The binder covers a patch of the target that is greasy in the middle and polar around the edges: aromatic side chains from strands and a loop, the exposed faces of several helices, and a few acidic residues within reach. The target is the putative cysteine protease YraA, or possibly one domain of it, and the binder is a 64-residue helical minibinder. Both the interfaces and the verdicts on them come from computation: models built the complexes and predictions judged them, and nothing here was measured at the bench.

Target sequence: MSTLQSSTRLQGKKIAILATDGFEQSELLSPRDALLNAGADIDIVSVKEGEITGWDEDKWGEKVSVDKLVTNASASDYDALMLPGGLFNPDTLRQDKHAKAFIDGFFGAEKNKPVAAICHAPWLLAEINKLRDRTVTSFPSIKSDLINAGANWVDEEVSVDQGLVTSRSPADLEAFNAKFIEEILEGKHQAH

Starting binder sequence: SLLDYFRNGDLPEYLYDEFFQYYRYYYDDNISRSEFYRLGDEEIDRVLREFARRFPYTFEDYRI

Here is the predicted structure of the unmutated complex.
């Protein structure tokens, strides 16, 4: 009988994944599966009810069920936030006031909850002005946007800055998932 | 021009991929990559300018 160590690492943790249509399919499904396998509870939070459809390379891909409409969600109900990329998903979300308010709730006056963002998803953090003096990575096309928002941009498969975990693309998902799980286990981090 | 950068292969690989995704998302989700590169200059120029206006920092280094 094998131990359940890996399946219980995040037991009792509740994680939000905020996404809408056009999310990069692997960047939602891979972290979701890693977190579920570690014992976490996951809610898919979105700006629409029902289902959202992923983008798989160059075409529409799988649908995932939405667990909570963002207008009915509160960051206070979650231990951490994961933001998948894609070109269209984060571009849509960064224009939505409820999505921005939900993300903002993970950043407190004294302590921040863990937040992971991959690919174009760091746009969302730039939009709510949470990147000043933070070390981050991202998909290269948004590098200048993040630098203009005050970030220290680096070209690394994963960057960890006091609970903020960022990565560039699907090739980085293994490191992204591992570091996000580690940050969740550490809990809240000092506010920047 | 930005069209000249596109046709000469002078854009980074990720911009070609993003522009292709943009075209499939808004114009023709069934176009093959080979068909996309064979689109006429007038259409590519129009759509590429639209794409660049939406993501201006992405294109700041190419001075369109």

In the starting model, the binder's helix 2 does most of the work. Its Y14 and E18 meet the target's F139, P140 and S141, with E18 also hydrogen-bonding to H120. Further along, Q21, R24 and Y25 reach the target's W55, D58, W60 and F88. The C-terminal end adds R54, which forms a salt bridge with the target's D91, then F55 against L87 and W123, Y57 against S144, D145 and N148, and T58, which hydrogen-bonds to the backbone of S141. Each round changes one or two binder residues in the reference, the best design so far.

## Round 1: Y57→N

This swap in the C-terminal loop has a positive predicted effect, and N57 enters the reference. Y57 lies against the target's S144, D145 and N148. N57 touches only D145, but it also hydrogen-bonds to it. A small polar side chain probably suits this acidic spot better than a broad aromatic ring. Elsewhere, the binder's Q21 loses its hydrogen bond to the target's W55.

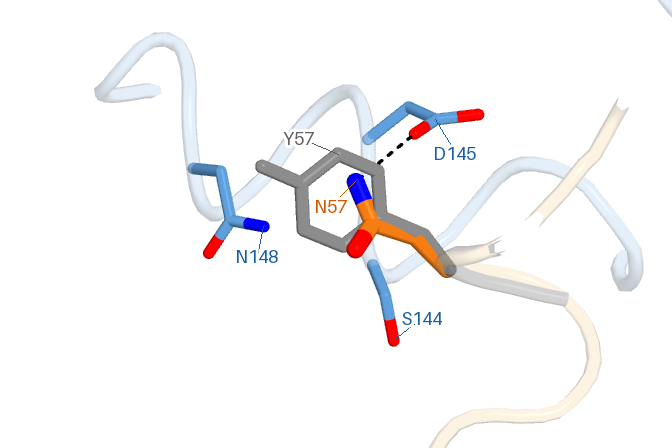
Close-up of Y57→N, with the old side chain in gray, the new one in orange and the target's S144, D145 and N148 in blue. Only one of the repeated predictions is pictured each time, with dashes for its possible hydrogen bonds; the text follows the consensus of the predictions, so the two can differ.

## Round 2: Y25→S with R33→L

Together, these swaps in helices 2 and 3 have a strongly negative predicted effect, so the reference is unchanged. In the reference, Y25 sits among the target's W55, W60 and F88, while R33 pairs its positive charge with D58. The model finds no reliable placement for the double variant, which leaves no new contacts to read. Serine is too small to replace an aromatic ring and leucine cannot form a salt bridge, so either swap could be to blame.

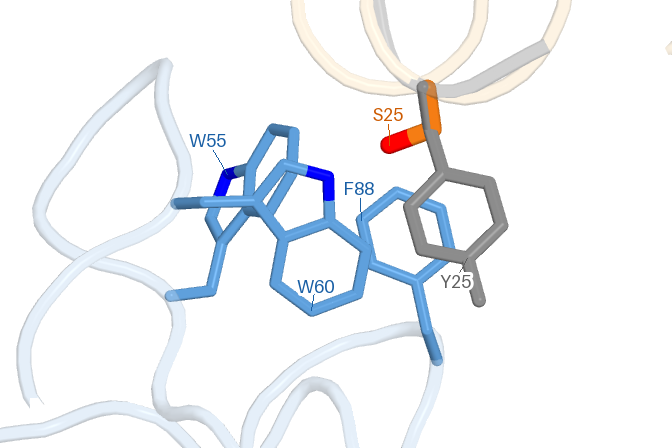
Close-up of Y25→S, with the variant laid onto the earlier design's pose and the target's W55, W60 and F88 drawn.

## Round 3: Q21→T with T58→M

The predicted effect of this pair is positive, and both residues join the reference. In helix 2, Q21 touches the target's F88, whereas T21 touches both W55 and F88. In the loop, T58 gives up its hydrogen bond to the backbone of S141, and M58 instead lies against W123 and S141. The binder's E18 also gains contact with L87. Methionine's long nonpolar side chain plausibly suits W123, but the two swaps came together and the gain cannot be divided between them.

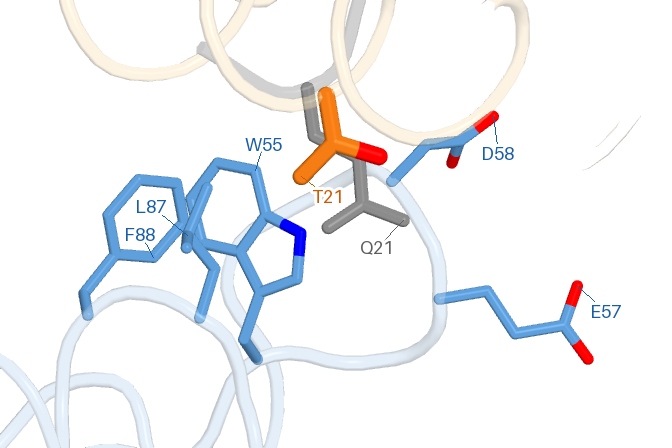
Close-up of Q21→T, with the target's W55, E57, D58, L87 and F88 drawn.

## Round 4: R24→N with F55→L

Here the predicted effect is strongly negative, and the reference stands. R24, in helix 2, lies against the target's W55 and D58, hydrogen-bonds to the backbone of D58 and forms a salt bridge with the same residue. F55 packs against L87, D91 and W123. No dependable model of the variant's interface emerges. Asparagine lacks arginine's charge and leucine lacks phenylalanine's ring, so both changes are suspects and neither is proven.

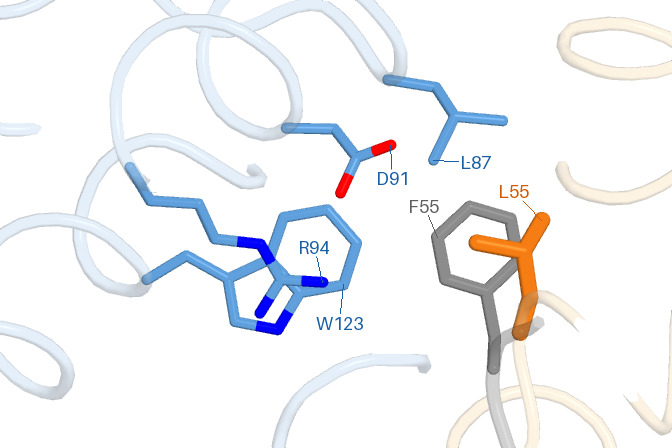
Close-up of F55→L, with the variant laid onto the earlier design's pose and the target's L87, D91, R94 and W123 drawn.

## Round 5: N57→Y

Putting tyrosine back at position 57 has a negative predicted effect, so the reference keeps N57. The ring regains its contacts with the target's S144, D145 and N148, but the hydrogen bond to D145 disappears. This mirrors the first round, now with T21 and M58 in place. It supports the inference that one polar contact with the acid is worth more here than wider coverage.

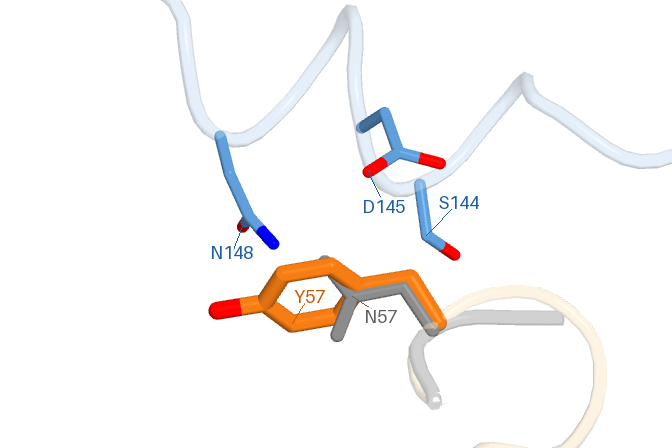
Close-up of N57→Y, with the target's S144, D145 and N148 drawn.

## Round 6: E18→Q with M58→I

This pair has a strongly negative predicted effect and is not carried forward. E18 touches the target's L87, H120 and F139 and hydrogen-bonds to H120 and S141, while M58 lies against W123 and S141. The model cannot place the variant with any certainty. Glutamine is close to glutamate in size but has no charge, which may matter beside H120. Even so, the isoleucine could equally be responsible.

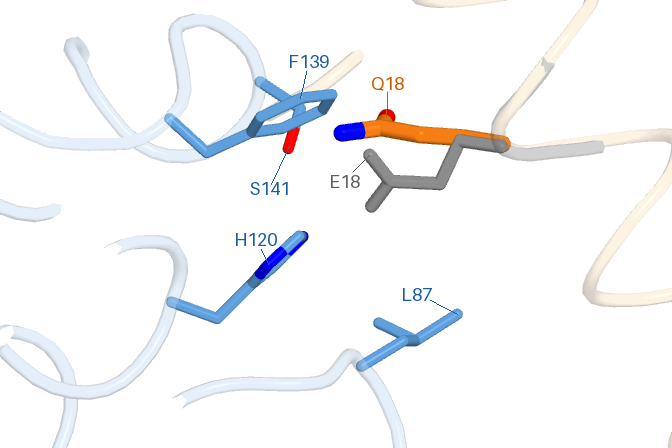
Close-up of E18→Q, with the variant laid onto the earlier design's pose and the target's L87, H120, F139 and S141 drawn.

## Round 7: R24→H

The prediction barely moves with this swap, and R24 stays in the reference. H24 still touches the target's W55 and still hydrogen-bonds to the backbone of D58, but the salt bridge with D58 is gone. Several neighbors shift too: the binder's E18 and F55 lose contact with L87, and Y25 loses W55. The retained hydrogen bond may help explain why losing the salt bridge costs so little.

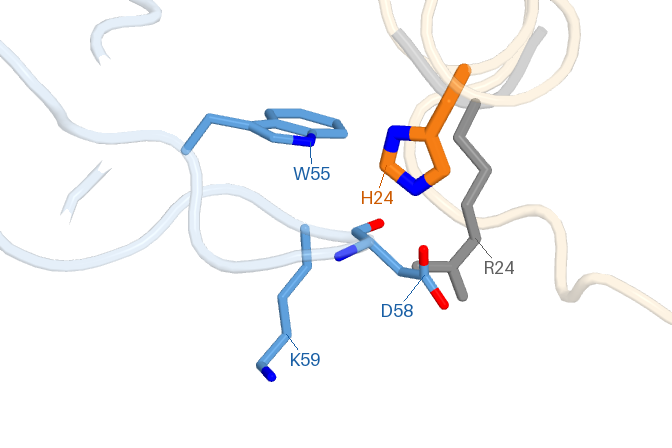
Close-up of R24→H, with the target's W55, D58 and K59 drawn.

## Round 8: E60→K

Reversing the charge at this loop position has a roughly neutral predicted effect, so E60 remains. E60 hydrogen-bonds to the target's S144, and K60 merely rests against it. Serine is uncharged, so it probably has no strong preference between an acidic partner and a basic one.

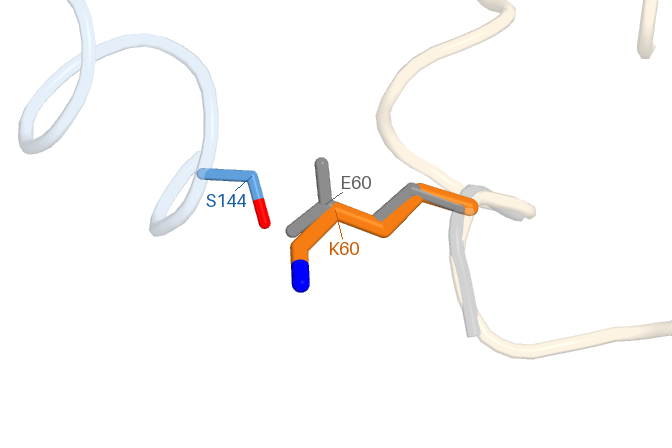
Close-up of E60→K, with the target's S144 drawn.

## Round 9: Y14→H with R24→W

For these two helix 2 swaps the predicted effect is negative, and the reference does not change. H14 touches the same target residues as Y14 did: F139, P140 and S141. W24 keeps contact with W55 and D58 but loses both the hydrogen bond and the salt bridge to D58. Tryptophan carries no charge to offer an acid, which makes it a reasonable suspect, though the pair does not isolate it.

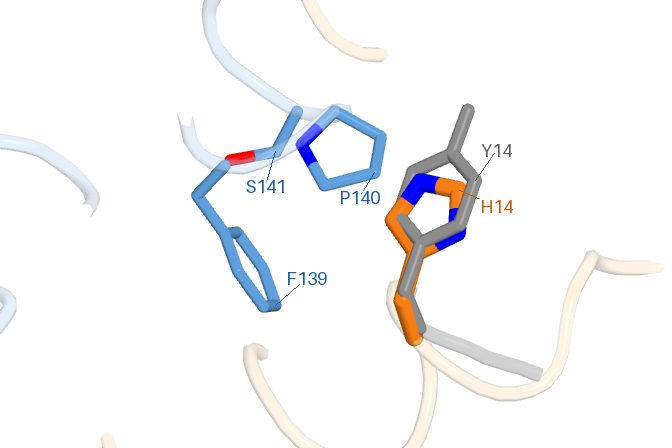
Close-up of Y14→H, with the target's F139, P140 and S141 drawn.

## Round 10: E18→D

Shortening this acid has a positive predicted effect, and D18 joins the reference. D18 keeps the hydrogen bonds to the target's H120 and S141 and the contacts with L87 and F139, giving up only its packing against H120. Around it, the binder's L15 gains S141, T21 gains L87 and Y22 gains F88, while Y25 loses W55 and F55 loses L87. The likely reading is that the negative charge matters here and the shorter side chain lets the neighbors settle better.

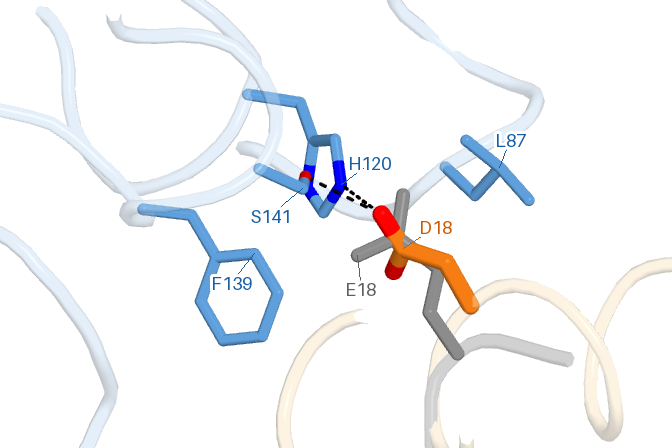
Close-up of E18→D, with the target's L87, H120, F139 and S141 drawn.

## Round 11: Y25→V

This swap leaves the prediction about where it was, so Y25 stays. Y25 touches the target's W60 and F88, and V25 touches W55 and F88 instead. The binder's R24 also loses its packing against D58. Valine is smaller but still nonpolar, which probably lets it remain compatible with this aromatic surface.

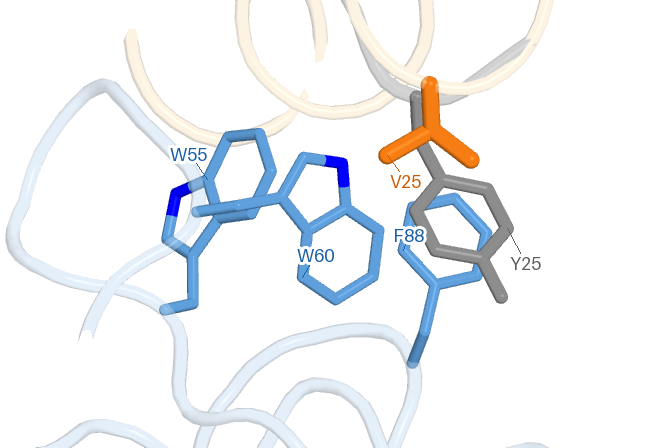
Close-up of Y25→V, with the target's W55, W60 and F88 drawn.

## Round 12: Y22→L with E60→K

The predicted effect is strongly negative, and neither swap is kept. Y22 touches the target's F88, while L22 shifts to L87, and the nearby Y26 of the binder loses F88 as well. K60 again rests against S144 in place of a hydrogen bond. Because E60→K alone was nearly neutral in an earlier reference, suspicion falls on the loss of the aromatic ring at position 22, though this round does not test it separately.

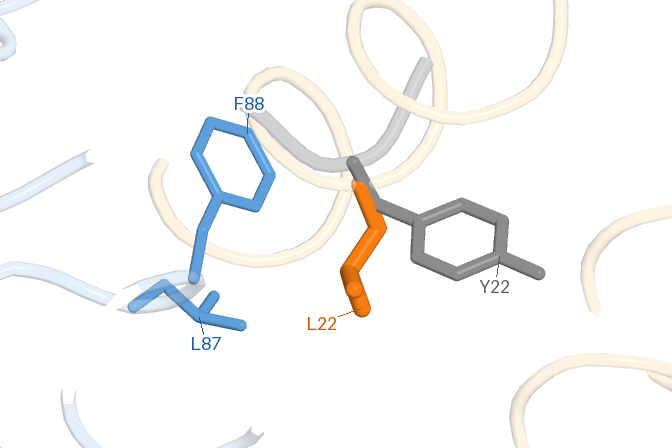
Close-up of Y22→L, with the target's L87 and F88 drawn.

## Round 13: D18→F

On its own, this swap has a strongly negative predicted effect, and D18 stays. D18 hydrogen-bonds to the target's H120 and S141 and touches L87 and F139. With phenylalanine there, the modelled interface is no longer trustworthy. A bulky side chain with no charge and no hydrogen-bonding group is probably a poor replacement for a small acid, even with greasy residues nearby.

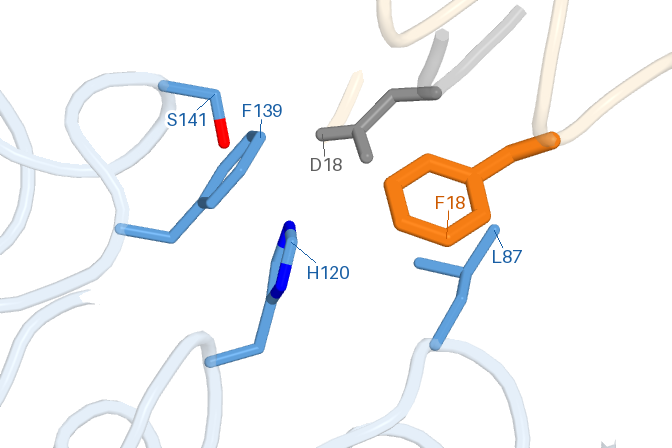
Close-up of D18→F, with the target's L87, H120, F139 and S141 drawn.

## Round 14: Y16→I with R24→K

This helix 2 pair has a positive predicted effect, and both swaps enter the reference. Position 16 makes no steady contact with the target before or after. K24 keeps the packing against the target's W55 and D58 and the hydrogen bond to the backbone of D58, but not the salt bridge. The binder's E60 also gains packing against S144. These contacts do not clearly explain the gain, and the credit cannot be assigned to either swap.

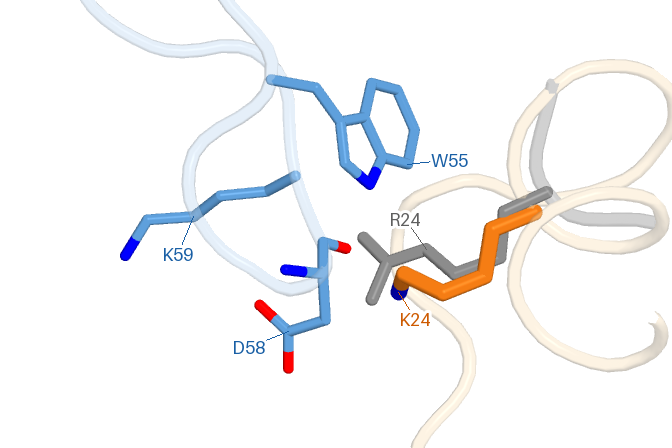
Close-up of R24→K, with the target's W55, D58 and K59 drawn.

## Round 15: M58→I

Tested alone, isoleucine has a negative predicted effect, and M58 is retained. M58 touches the target's W123 and S141, while I58 keeps only S141. The binder's D18 loses L87 as well. Isoleucine is nonpolar too, but it is shorter and branched, so it probably covers W123 less well.

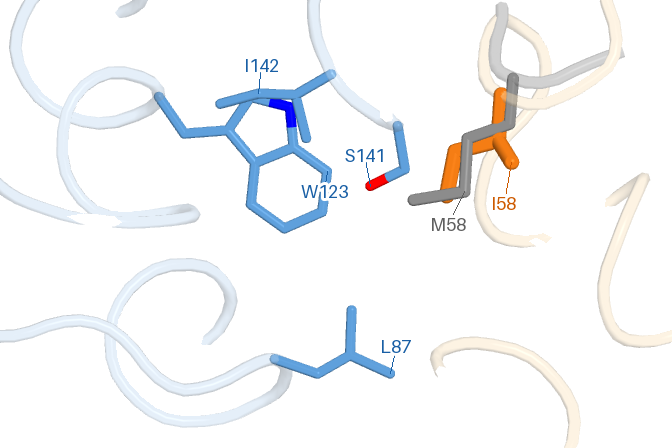
Close-up of M58→I, with the target's L87, W123, S141 and I142 drawn.

## Round 16: Y25→D with R54→F

The predicted effect of this pair is strongly negative, leaving the reference as it was. Y25 lies against the target's W60 and F88. R54 forms a salt bridge with D91, although it also sits near the like-charged R94. The variant yields no interface worth interpreting. One swap sets a negative charge among aromatics and the other removes the partner of D91, and either could account for the loss.

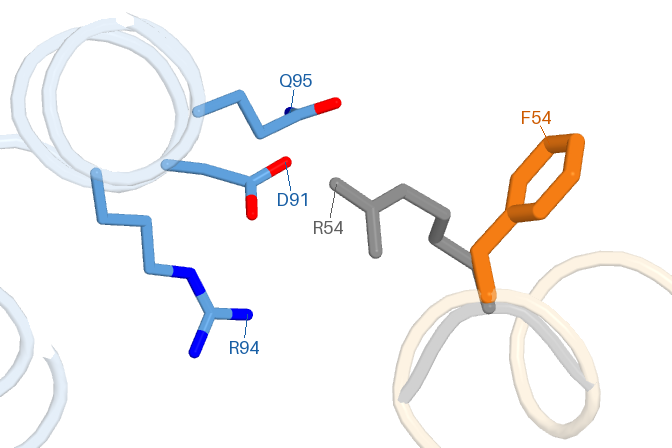
Close-up of R54→F, with the variant laid onto the earlier design's pose and the target's D91, R94 and Q95 drawn.

## Round 17: Y26→S

Little changes in the prediction here, and Y26 is kept. Y26 packs against the target's F88, and S26 makes only marginal contact with it. The binder's D18 loses L87 and T21 loses F88, while Y25 gains W55 and F55 gains L87. The ring at position 26 therefore seems to contribute little that its neighbors cannot make up.

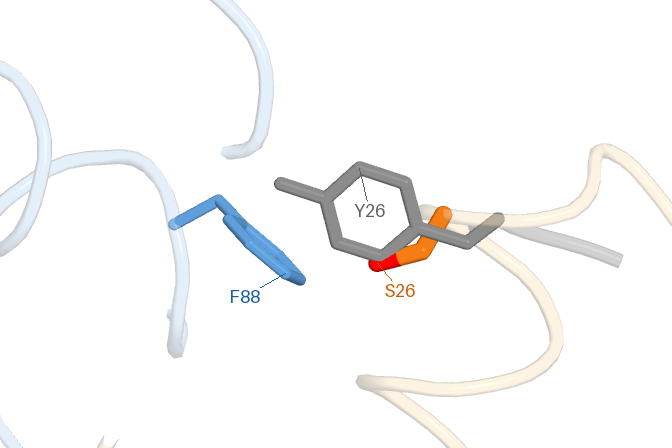
Close-up of Y26→S, with the target's F88 drawn.

## Round 18: D17→P with Y25→F

This pair has a negative predicted effect and is set aside. D17 only grazes the target's F139, and P17 has no steady contact. F25 keeps the same partners as Y25, W60 and F88, and the binder's R33 even gains a salt bridge with D58. The contacts therefore do not account for the loss. Proline generally fits poorly within a helix, which makes it the likelier cause, but the swaps were not separated.

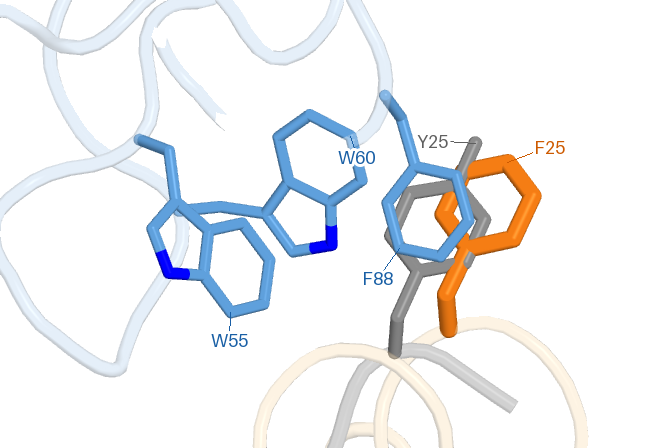
Close-up of Y25→F, with the target's W55, W60 and F88 drawn.

## The final design

The best design is the reference that emerged from round 14. It differs from the start by Y16→I, E18→D, Q21→T, R24→K, Y57→N and T58→M, and its overall predicted effect relative to the start is strongly positive.

Final binder sequence: SLLDYFRNGDLPEYLIDDFFTYYKYYYDDNISRSEFYRLGDEEIDRVLREFARRFPNMFEDYRI

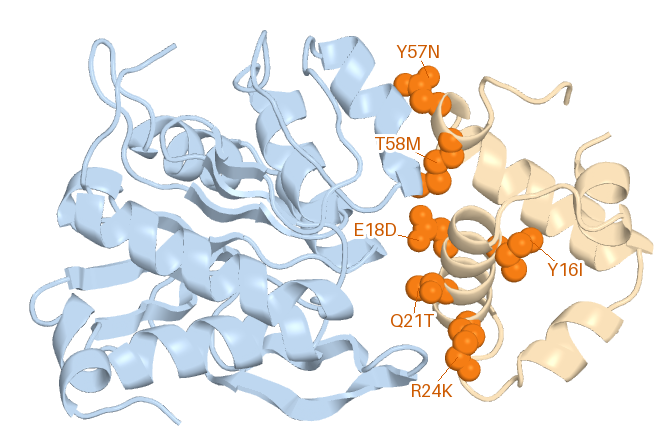
The whole final complex, with the target in pale blue, the binder in pale orange and the side chains that differ from the start shown as orange spheres.

## What this target wants from a binder

The predictions favor a helix that places a short acid at position 18, facing the target's H120 and S141. Aspartate does better than glutamate there, and phenylalanine does much worse. Glutamine failed only alongside another swap, so its own effect is open.

The C-terminal loop is the other well-supported region. Asparagine at 57, hydrogen-bonded to D145, beats tyrosine in both directions of the swap. At 58, methionine against W123 and S141 beats isoleucine. Its advantage over the original threonine is less certain, because it arrived together with Q21→T.

Around W55, W60 and F88, the predictions lean toward nonpolar or aromatic side chains. Position 25 accepts valine as well as tyrosine, while serine and aspartate appear only in pairs that fail badly. An aromatic at 22 looks worth keeping, though leucine was tried only with a second swap. Position 26 is more forgiving. Near D58, position 24 tolerates histidine in place of arginine, and lysine came in with a favorable pair. Tryptophan and asparagine appear there only in unfavorable pairs.

F55 and R54, facing W123 and D91, are sensible to preserve, but their replacements were never tested alone. Position 60 tolerates either charge when changed by itself. The clearest thing to avoid is a bulky, uncharged side chain at 18. Proline within helix 2 and the loss of several anchoring contacts at once also deserve caution.